# Fitting an antibody to a DUF493 protein

How do you grip a surface that mixes greasy side chains with exposed backbone? This site on a DUF493 domain-containing protein from Bacteroidota spans helices, strands and loops. Its nonpolar groups need covering, while its polar groups need hydrogen-bond partners to replace displaced water.

The target sequence: MEPSQFRDLLNENNAWPSVYMFKFICPSDASTIAEVKGLFQGEISDLVMRDSSNGNYVSITIKTRVHDAGEVITYYEKASHIKGLMAL

The starting antibody Fv: VH: QVQLVQSGAEVKKPGASVKVSCKASGYVFFLGAIHWVRQAPGQGLEWMGWISPLNGYTNYTQMFQGRVTMTRDTSISTAYMEVSRLRSDDTAVYYCARHNEGLDRFFVLAVWGKGTTVTVSS VL: QSALTQPPSASGSPGQSVTISCTGTSSDVGLYDDVSWYQQHPGKAPKLMIYEVSIRPSGVPDRFSGSKSGNTASLTVSGLQAEDEADYYCSSDAEDFTLVFGGGTKLTVL

A model of the two together, with the target as the first chain:
């Protein structure tokens, strides 16, 4: 999906500012989990973590206030540099 | 509607390589993962691995012994699966698959491509 | 990773019920509630019928049901119809964030 298409989709489905929900899956590794949390620098309004059944992966749900679609896109761009991270 | 459109049938000789494409539409491509599954004639489904389009991270089955490479091009919403050093027993239909937007489970393969037939013969 | 064990064939008459088993280990079927079932007609891609052991996606008839006990999952097709004649595969999450399929069951409607 082109970046402009994703921006349009975000604007069509959200009124800004709003609380946006990010969902990630990553290795159950303290360093990786800390990198994910660090993307948000204390802006987190809600955080839920659940281990995978075998404990090798963790799902991380983060709710944070965002001011526009560009901020959402920037979070995903930053997340893409985290090794082993998947976004849902 | 989420759709996965795969490249056409391939005929290859032993020792060659094949690269199958899977173009995704109807969802945000970098979310989730694309799984690859193959099925030899008259045989069952065999999971090969997945790729995360967000960053290109992969997880493969051990059986392919470094012969499989999965990649993606996010600019055209396309995943790729390449098998090198082809053998006759690599003859199969190769599927790409993923979860649907309403199913929040990584290994629940709700959407499938139609499959790409790869025939390896001398 | 070994395939999950399914009977190679199953059969029933129209209107009857048939149950297909899927046996794994304590490391896959027995560990997680992440068993799925797929239906495949000849020449077609698989179709998801059941996920999370017993949940039907939208559009799948309620005559398809799933359950699990220990290391064995089961798919039950009640009120058997001719179009149910197909191959059926179970799948389970396995160690190291991988997926394993069963060997498949050919269901024949007599």
């Amino acid at each position: 999906m082109e970046p402009s298409q994703f921006r349009d989709l975000l604007n069509e489905n959200n009124a800004w500012p709003s609380v946006y929900m990010f969902k990630f899956i990553c290795p159950s590794d303290a360093s990786t989990i800390a990198e994910v949390k660090g993307l948000f620098q204390g802006e987190i309004s809600d955080l839920v973590m659940r281990d995978s059944s075998n404990g090798n992966y963790v799902s991380i749900t983060i709710k944070t206030r965002v001011h526009d679609a560009g901020e959402v896109i920037t979070y995903y761009e930053k997340a893409s540099h985290i090794k082993g991270l998947m976004a849902l | 509607q989420v759709q996965l459109v795969q490249s056409g049938a391939e005929v290859k000789k032993p020792g060659a390589s094949v690269k199958v494409s899977c173009k995704a539409s109807g969802y945000v491509f970098f979310l989730g993962a694309i799984h690859w599954v193959r099925q030899a004639p008259g045989q069952g489904l065999e999971w090969m691995g997945w790729i995360s389009p967000l960053n290109g991270y992969t997880n493969y089955t051990q059986m392919f012994q470094g012969r499989v490479t999965m990649t993606r091009d996010t600019s055209i919403s396309t995943a790729y699966m390449e098998v090198s050093r082809l053998r006759s027993d690599d003859t199969a239909v190769y599927y790409c698959a993923r979860h649907n937007e309403g199913l929040d489970r990584f290994f629940v393969l709700a959407v499938w491509g139609k499959g790409t037939t790869v025939t390896v013969s001398s | 990773q070994s395939a999950l064990t399914q009977p190679p064939s199953a059969s029933g008459s129209p209107g009857q019920s048939v149950t297909i088993s899927c046996t794994g280990t304590s490391s896959d079927v027995g560990l997680y509630d992440d068993v799925s079932w797929y239906q495949q007609h000849p020449g077609k891609a698989p179709k998801l019928m059941i996920y999370e052991v017993s949940i039907r996606p939208s559009g799948v008839p309620d005559r398809f049901s799933g359950s699990k006990s220990g290391n064995t999952a089961s798919l039950t097709v009640s009120g058997l119809q001719a179009e149910d004649e197909a191959d059926y595969y179970c799948s389970s999450d396995a160690e190291d964030f991988t997926l394993v399929f069963g060997g498949g069951t050919k269901l024949t409607v007599l």

Binder residues are marked VH or VL, and numbering is sequential along each chain. Initially, the first VH binding loop, CDR-H1, meets the target's Phe6, Tyr76 and C-terminal tail, CDR-H2 lies around target Met86, and VL reaches the loop carrying target Asn54.

All structures and binding effects here are computed, so treat them as plausible guesses rather than measurements. Each mutant is compared with its parent, the best design so far.

## 1. Does VL E95K weaken binding?

No, predicted binding looks unaffected. Glutamate at this CDR-L3 position only grazes target Asn54, and lysine does the same. The side chain is probably too peripheral for a charge reversal to matter, and the parent stays.

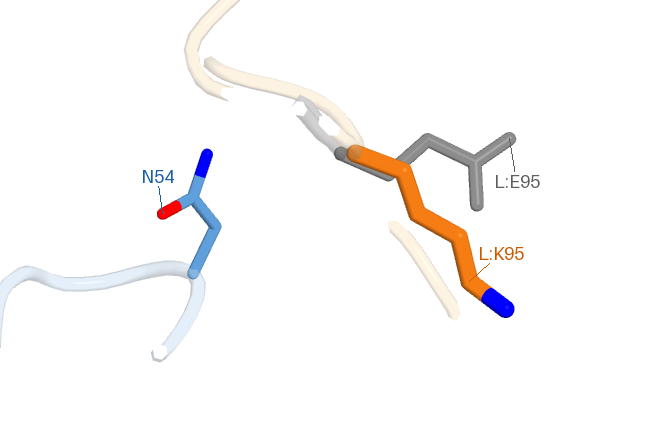
VL E95K beside target Asn54, with the old side chain gray, the new one orange and the target blue. Here and below, any dashes link polar atoms that lie close in one sampled model; only those that persist from model to model count as bonds in the text.

## 2. How should VH F106Y/VL E95K rank against the parent?

Level in predicted binding, so neither substitution is kept. In CDR-H3, Phe106 rests on target Met86, while tyrosine also reaches target Ile25 and Tyr57. VL Lys95 remains marginal. Target Met86 gains VH Ala33 as a neighbor but loses VH Leu54 and VL Phe97, so the changes may cancel.

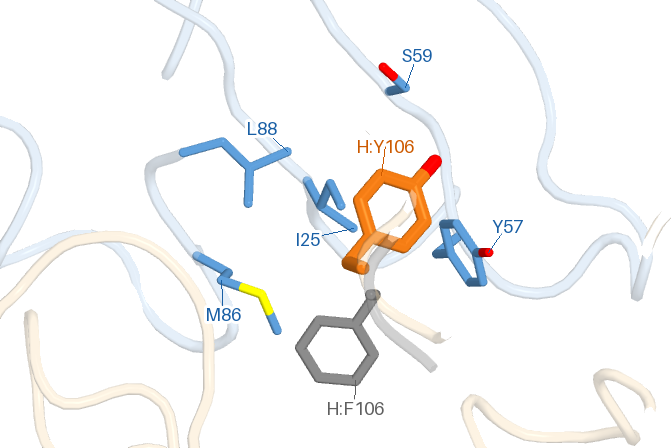
VH F106Y among target Ile25, Tyr57, Ser59, Met86 and Leu88.

## 3. VH F30L/D104L: keep or toss?

Toss; predicted binding is far worse. In the parent, VH Phe30 lies against target Phe6 and Tyr76, while Asp104 in CDR-H3 has no stable partner. The mutant cannot be placed reliably, so its contacts are unknown. Losing an aromatic ring could hurt, but so could trading a charge for a greasy group.

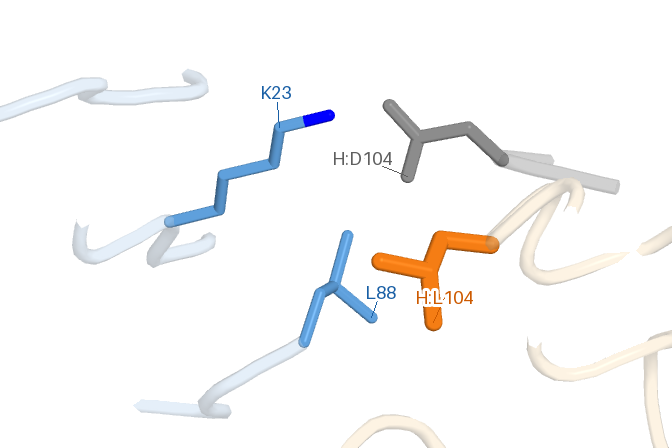
VH D104L, overlaid on the parent's pose, near target Lys23 and Leu88.

## 4. Is VH N55Y/VL F97V worth pursuing?

No, it is expected to bind far worse. VH Asn55 in CDR-H2 hydrogen-bonds to the backbone of target Ile82 and Leu85, and VL Phe97 covers target Ile25, Tyr57 and Met86. Tyrosine may be too big for the first spot, or valine too short for the second. No trustworthy arrangement emerges to settle which.

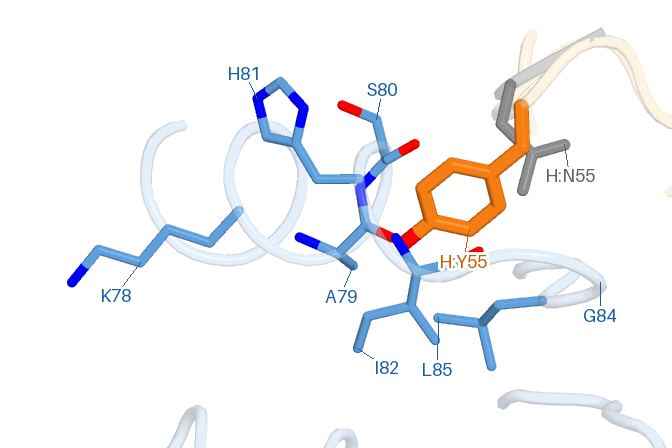
VH N55Y, overlaid on the parent's pose, near target Ser80, Ile82 and Leu85.

## 5. How does VH F30I/G32H look for binding?

Poor; modelled binding deteriorates. In CDR-H1, Ile30 still meets target Phe6 and Tyr76. However, the backbone hydrogen bond between VH Gly32 and target Ala87 disappears, and histidine merely brushes that residue. VH Leu31 loses Ala87 too. The added side chain may push the backbones apart, though the isoleucine could share the blame.

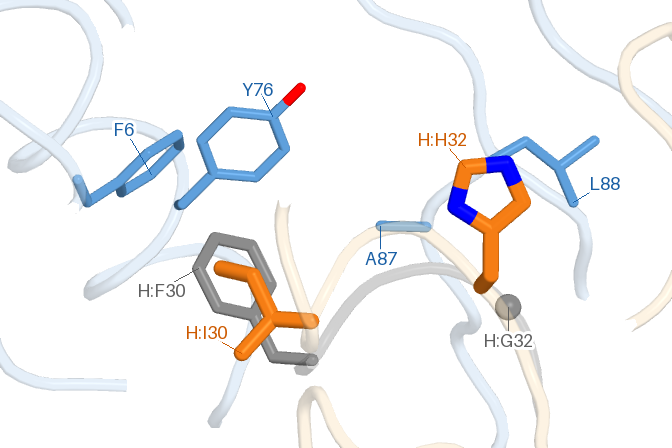
VH F30I/G32H with target Phe6, Tyr76, Ala87 and Leu88.

## 6. What does VH G32W do to affinity?

Predicted affinity falls sharply. With this position changed alone, the backbone bond to target Ala87 again vanishes, and tryptophan finds no lasting contact in return. Both histidine and tryptophan suggest that glycine's lack of a side chain lets CDR-H1 approach the target's tail closely.

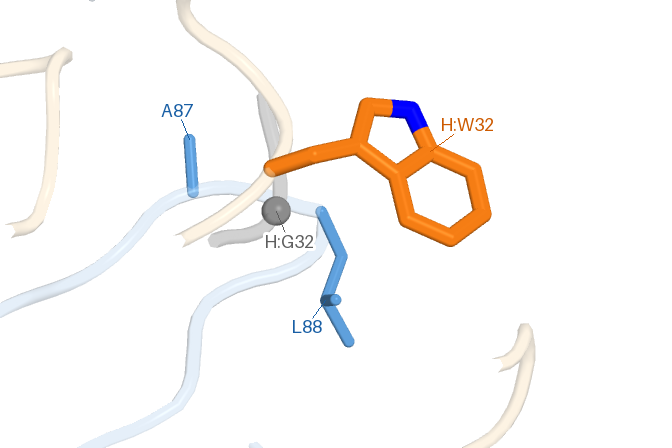
VH G32W beside target Ala87 and Leu88.

## 7. Does VH L54V/VL Y32W weaken binding?

Yes, it is predicted to. VH Leu54 spans target Ser80 and Met86, whereas the shorter valine reaches only Ser80. In CDR-L1, Tyr32 lies against target Ser53 and Asn54 and hydrogen-bonds to the latter's backbone; tryptophan just skims Ser53. Both positions give something up, and extra packing by VH Phe106 apparently cannot compensate.

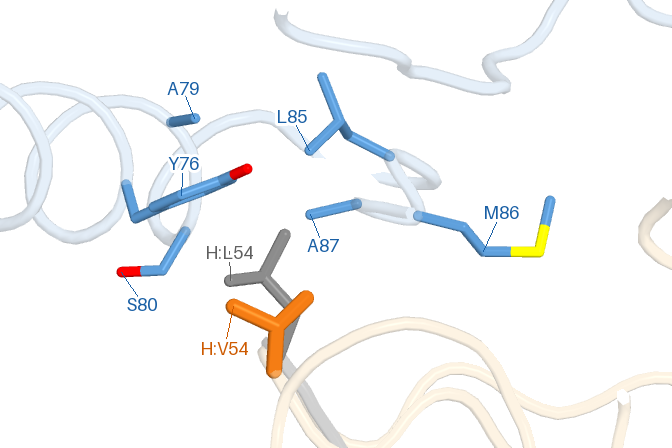
VH L54V near target Tyr76, Ser80 and Met86.

## 8. Where does VH L31I/S52G rank against the parent?

Below it in predicted binding. VH Leu31 touches target Tyr76, Ala87 and Leu88, but isoleucine, which branches closer to the backbone, misses Tyr76. In CDR-H2, replacing Ser52 with glycine removes a contact with target Met86, and VH Leu54 lets go of Met86 as well. Thinner packing at either spot could explain the drop.

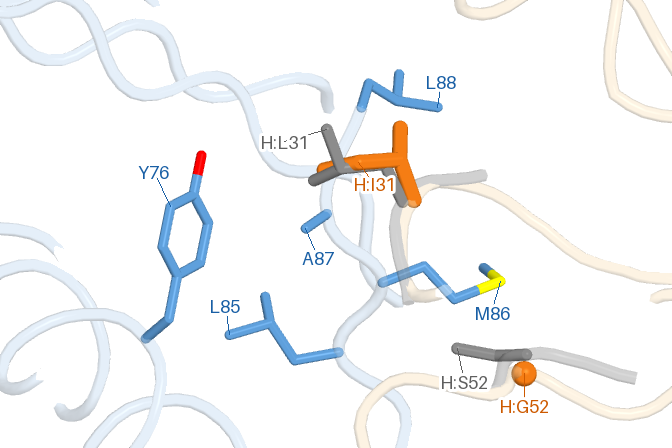
VH L31I/S52G with target Tyr76 and Leu85 through Leu88.

## 9. VH L31M/VL F97M: keep or toss?

Keep; predicted binding improves, and this becomes the parent. VH Met31 retains leucine's partners, target Tyr76, Ala87 and Leu88. VL Met97 holds target Tyr57 but gives up phenylalanine's contacts with Ile25 and Met86. Flexible methionines may settle in with less strain, but the contacts do not explain the gain, and neither substitution can claim it alone.

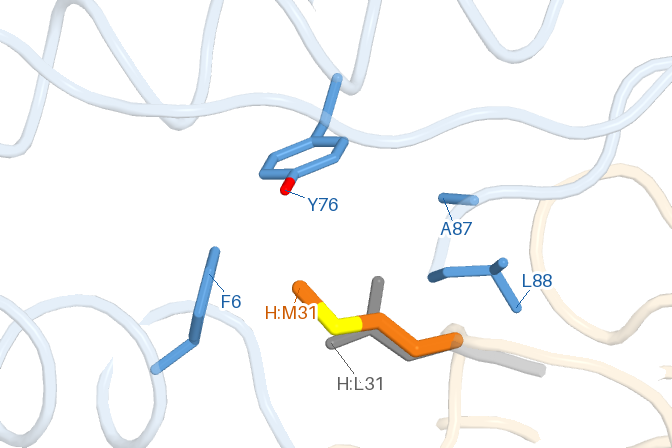
VH L31M among target Phe6, Tyr76, Ala87 and Leu88.

## 10. Is VH S52N/Y57E worth pursuing?

Yes, it is expected to bind better, and both CDR-H2 substitutions carry forward. VH Ser52 only grazes target Leu85 and Met86 in this parent, whereas asparagine hydrogen-bonds to the Leu85 backbone and rests on Met86. VH Tyr57 leans on target Gly84; glutamate instead bonds to that backbone and lies against target Lys83.

Polar side chains seem to suit this loop's exposed peptide groups, and the nearby lysine may favor an acid. The gain comes despite VH Asn55 losing its bond to target Ile82.

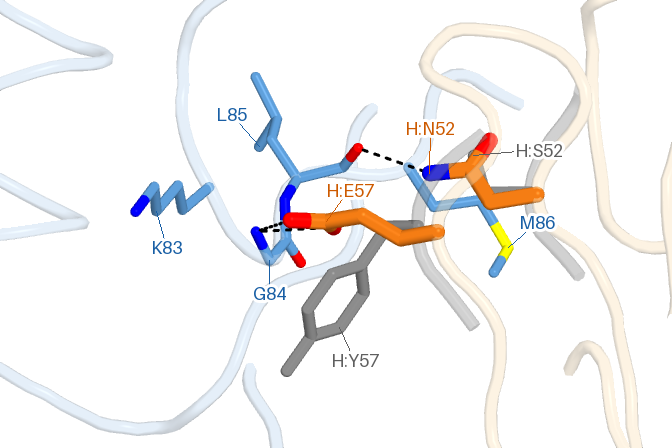
VH S52N/Y57E along target Lys83, Gly84, Leu85 and Met86.

## 11. How does VH A33I/W50L look for binding?

Unpromising, with weaker computed binding. VH Ala33 and Trp50 both touch target Met86. Isoleucine preserves its contact, but leucine no longer engages the target. Although VL Met97 now reaches Met86, the broad tryptophan ring is plausibly the better cover for a methionine. Crowding by the isoleucine is also possible.

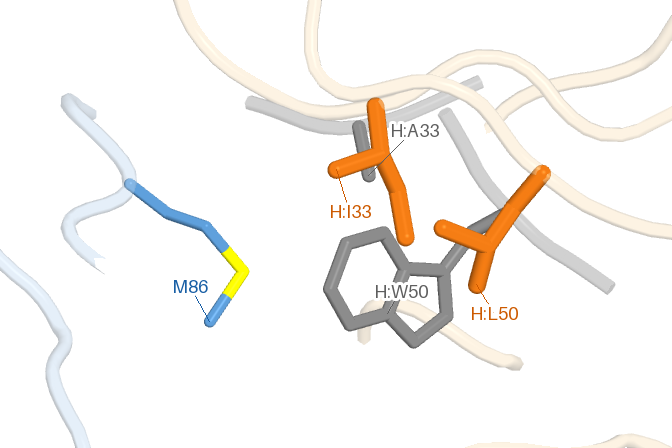
VH A33I/W50L around target Met86.

## 12. What effect does VH V28T/F30M have on affinity?

Modelled affinity decreases. VH Val28 contacts target Met1 and Phe6, while the more polar threonine keeps only Phe6. VH Met30 retains target Phe6 and Tyr76 but offers them no aromatic face. Either change could loosen this nonpolar patch.

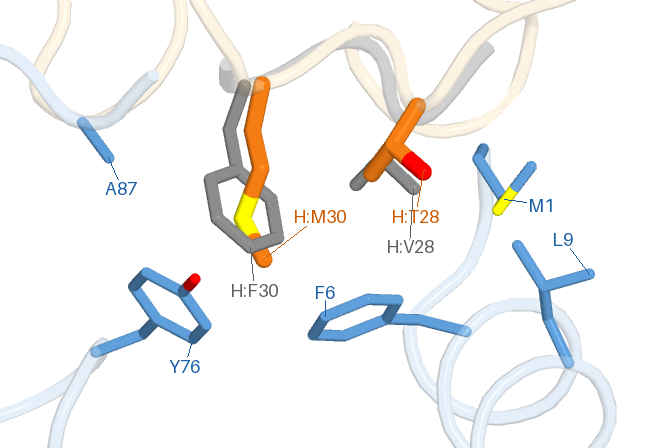
VH V28T/F30M with target Met1, Phe6, Leu9, Tyr76 and Ala87.

## 13. Does VH A110D weaken binding?

No, computed binding is about the same, and the parent stays. Neither alanine nor aspartate at this CDR-H3 position consistently meets the target. Elsewhere in the loop, VH His99 reaches target Leu88, VH Gly102 bonds to target Lys23, and VH Asp104 touches target Ser59, all without evident benefit.

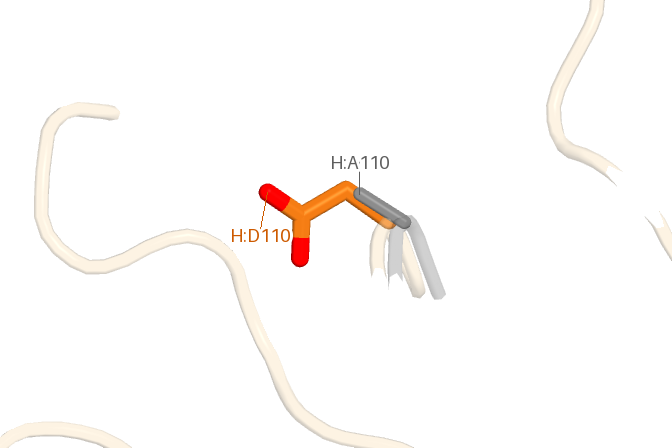
VH A110D, with no target residue close enough to draw.

## 14. How should VH F107L/VL E95H rank against the parent?

Level in predicted binding, so neither is adopted. Leucine in CDR-H3 loses phenylalanine's contact with target Tyr57, and VL His95, like glutamate, stays at the fringe near target Asn56. New contacts from VL Asp34 to target Ser53 and from VL Met97 to target Ile25 may offset the loss.

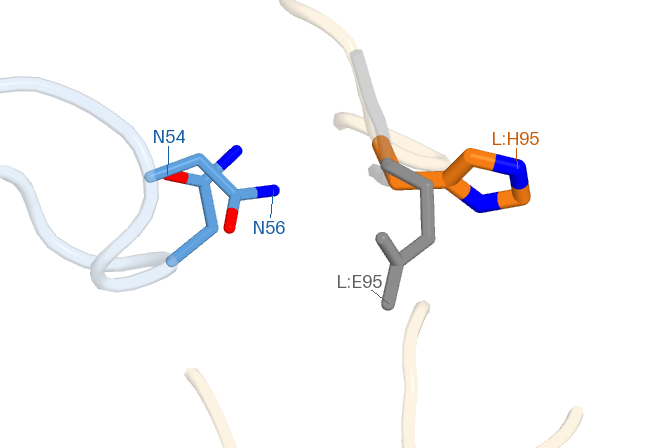
VL E95H beside target Asn54 and Asn56.

## 15. VH L103S: keep or toss?

Keep; modelled binding improves, making this the parent. Leucine and serine both only brush target Leu88, so the effect is probably indirect. A small polar residue may better suit a lightly buried spot in CDR-H3.

VH Phe30 gains target Ala87, the VH Gly102 backbone bonds to target Lys23, and VH Asp104 meets target Ser59, while VL Asp93 loses its bond to target Asn54. The Lys23 and Ser59 contacts also appear with the neutral A110D, so they are an incomplete explanation.

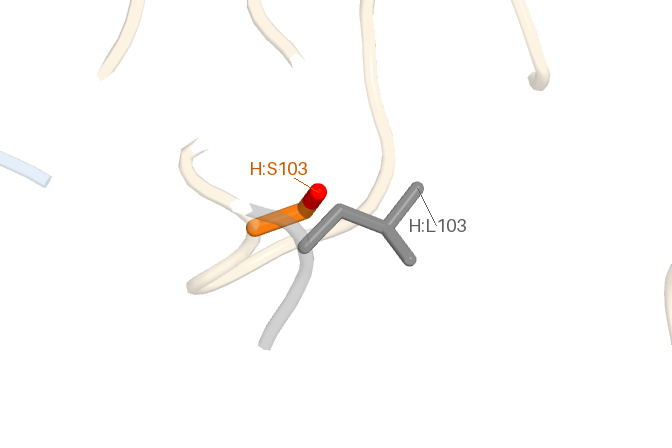
VH L103S, with no target residue near enough to show.

## 16. Is VH V28T/M31F worth pursuing?

No, it is predicted to bind worse. VH Thr28 again misses target Met1. VH Phe31 keeps methionine's partners, target Phe6, Tyr76, Ala87 and Leu88, but neighboring VH Phe30 loses Ala87, perhaps through crowding. Both mutants containing V28T fare worse, though it is never tested alone.

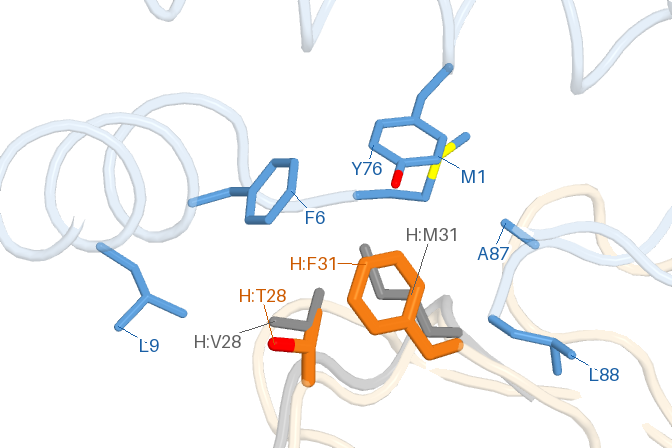
VH V28T/M31F with target Met1, Phe6, Tyr76, Ala87 and Leu88.

## What this target wants

The best design is mutant 15, which carries VH L31M/S52N/Y57E/L103S and VL F97M. It has a confidently modelled interface and is predicted to bind far better than the start.

Its sequence: VH: QVQLVQSGAEVKKPGASVKVSCKASGYVFFMGAIHWVRQAPGQGLEWMGWINPLNGETNYTQMFQGRVTMTRDTSISTAYMEVSRLRSDDTAVYYCARHNEGSDRFFVLAVWGKGTTVTVSS VL: QSALTQPPSASGSPGQSVTISCTGTSSDVGLYDDVSWYQQHPGKAPKLMIYEVSIRPSGVPDRFSGSKSGNTASLTVSGLQAEDEADYYCSSDAEDMTLVFGGGTKLTVL

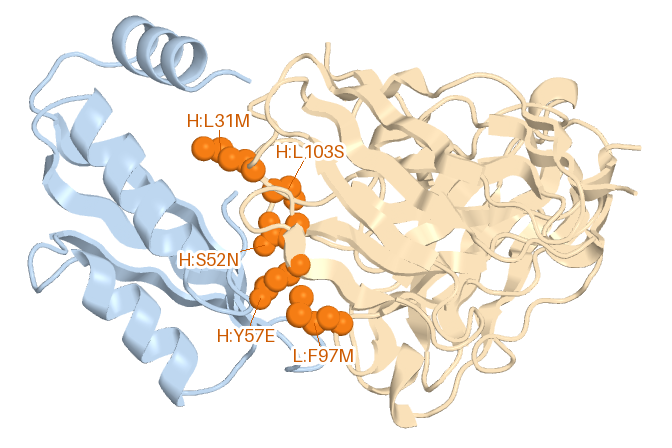
The final complex, with the target pale blue, the binder pale orange and the substituted side chains as orange spheres.

The predictions favor a nonpolar CDR-H1, with Val28, aromatic Phe30 and flexible Met31 covering the patch around target Phe6 and Tyr76. Beside them, VH Gly32 allows a backbone bond to target Ala87. Target Met86 is enclosed by small VH Ala33 and the rings of VH Trp50 and Phe106.

Along the target loop from Lys83 to Leu85, they favor backbone hydrogen-bond partners, supplied together by VH Asn52 and Glu57. Serine is preferred to leucine at VH 103. VL Tyr32 covers target Ser53 and Asn54, VL Met97 meets target Tyr57, and VH Asp104 and VL Glu52 form salt bridges with target Arg50, whose separate value is untested.

The clearest thing to avoid is bulk at VH 32. Paired substitutions also caution against replacing VH Val28, Phe30, Trp50 or Asn55, and against shortening VH Leu54 while enlarging VL Tyr32. Changing charge at VL 95 or VH 110 is predicted to offer little.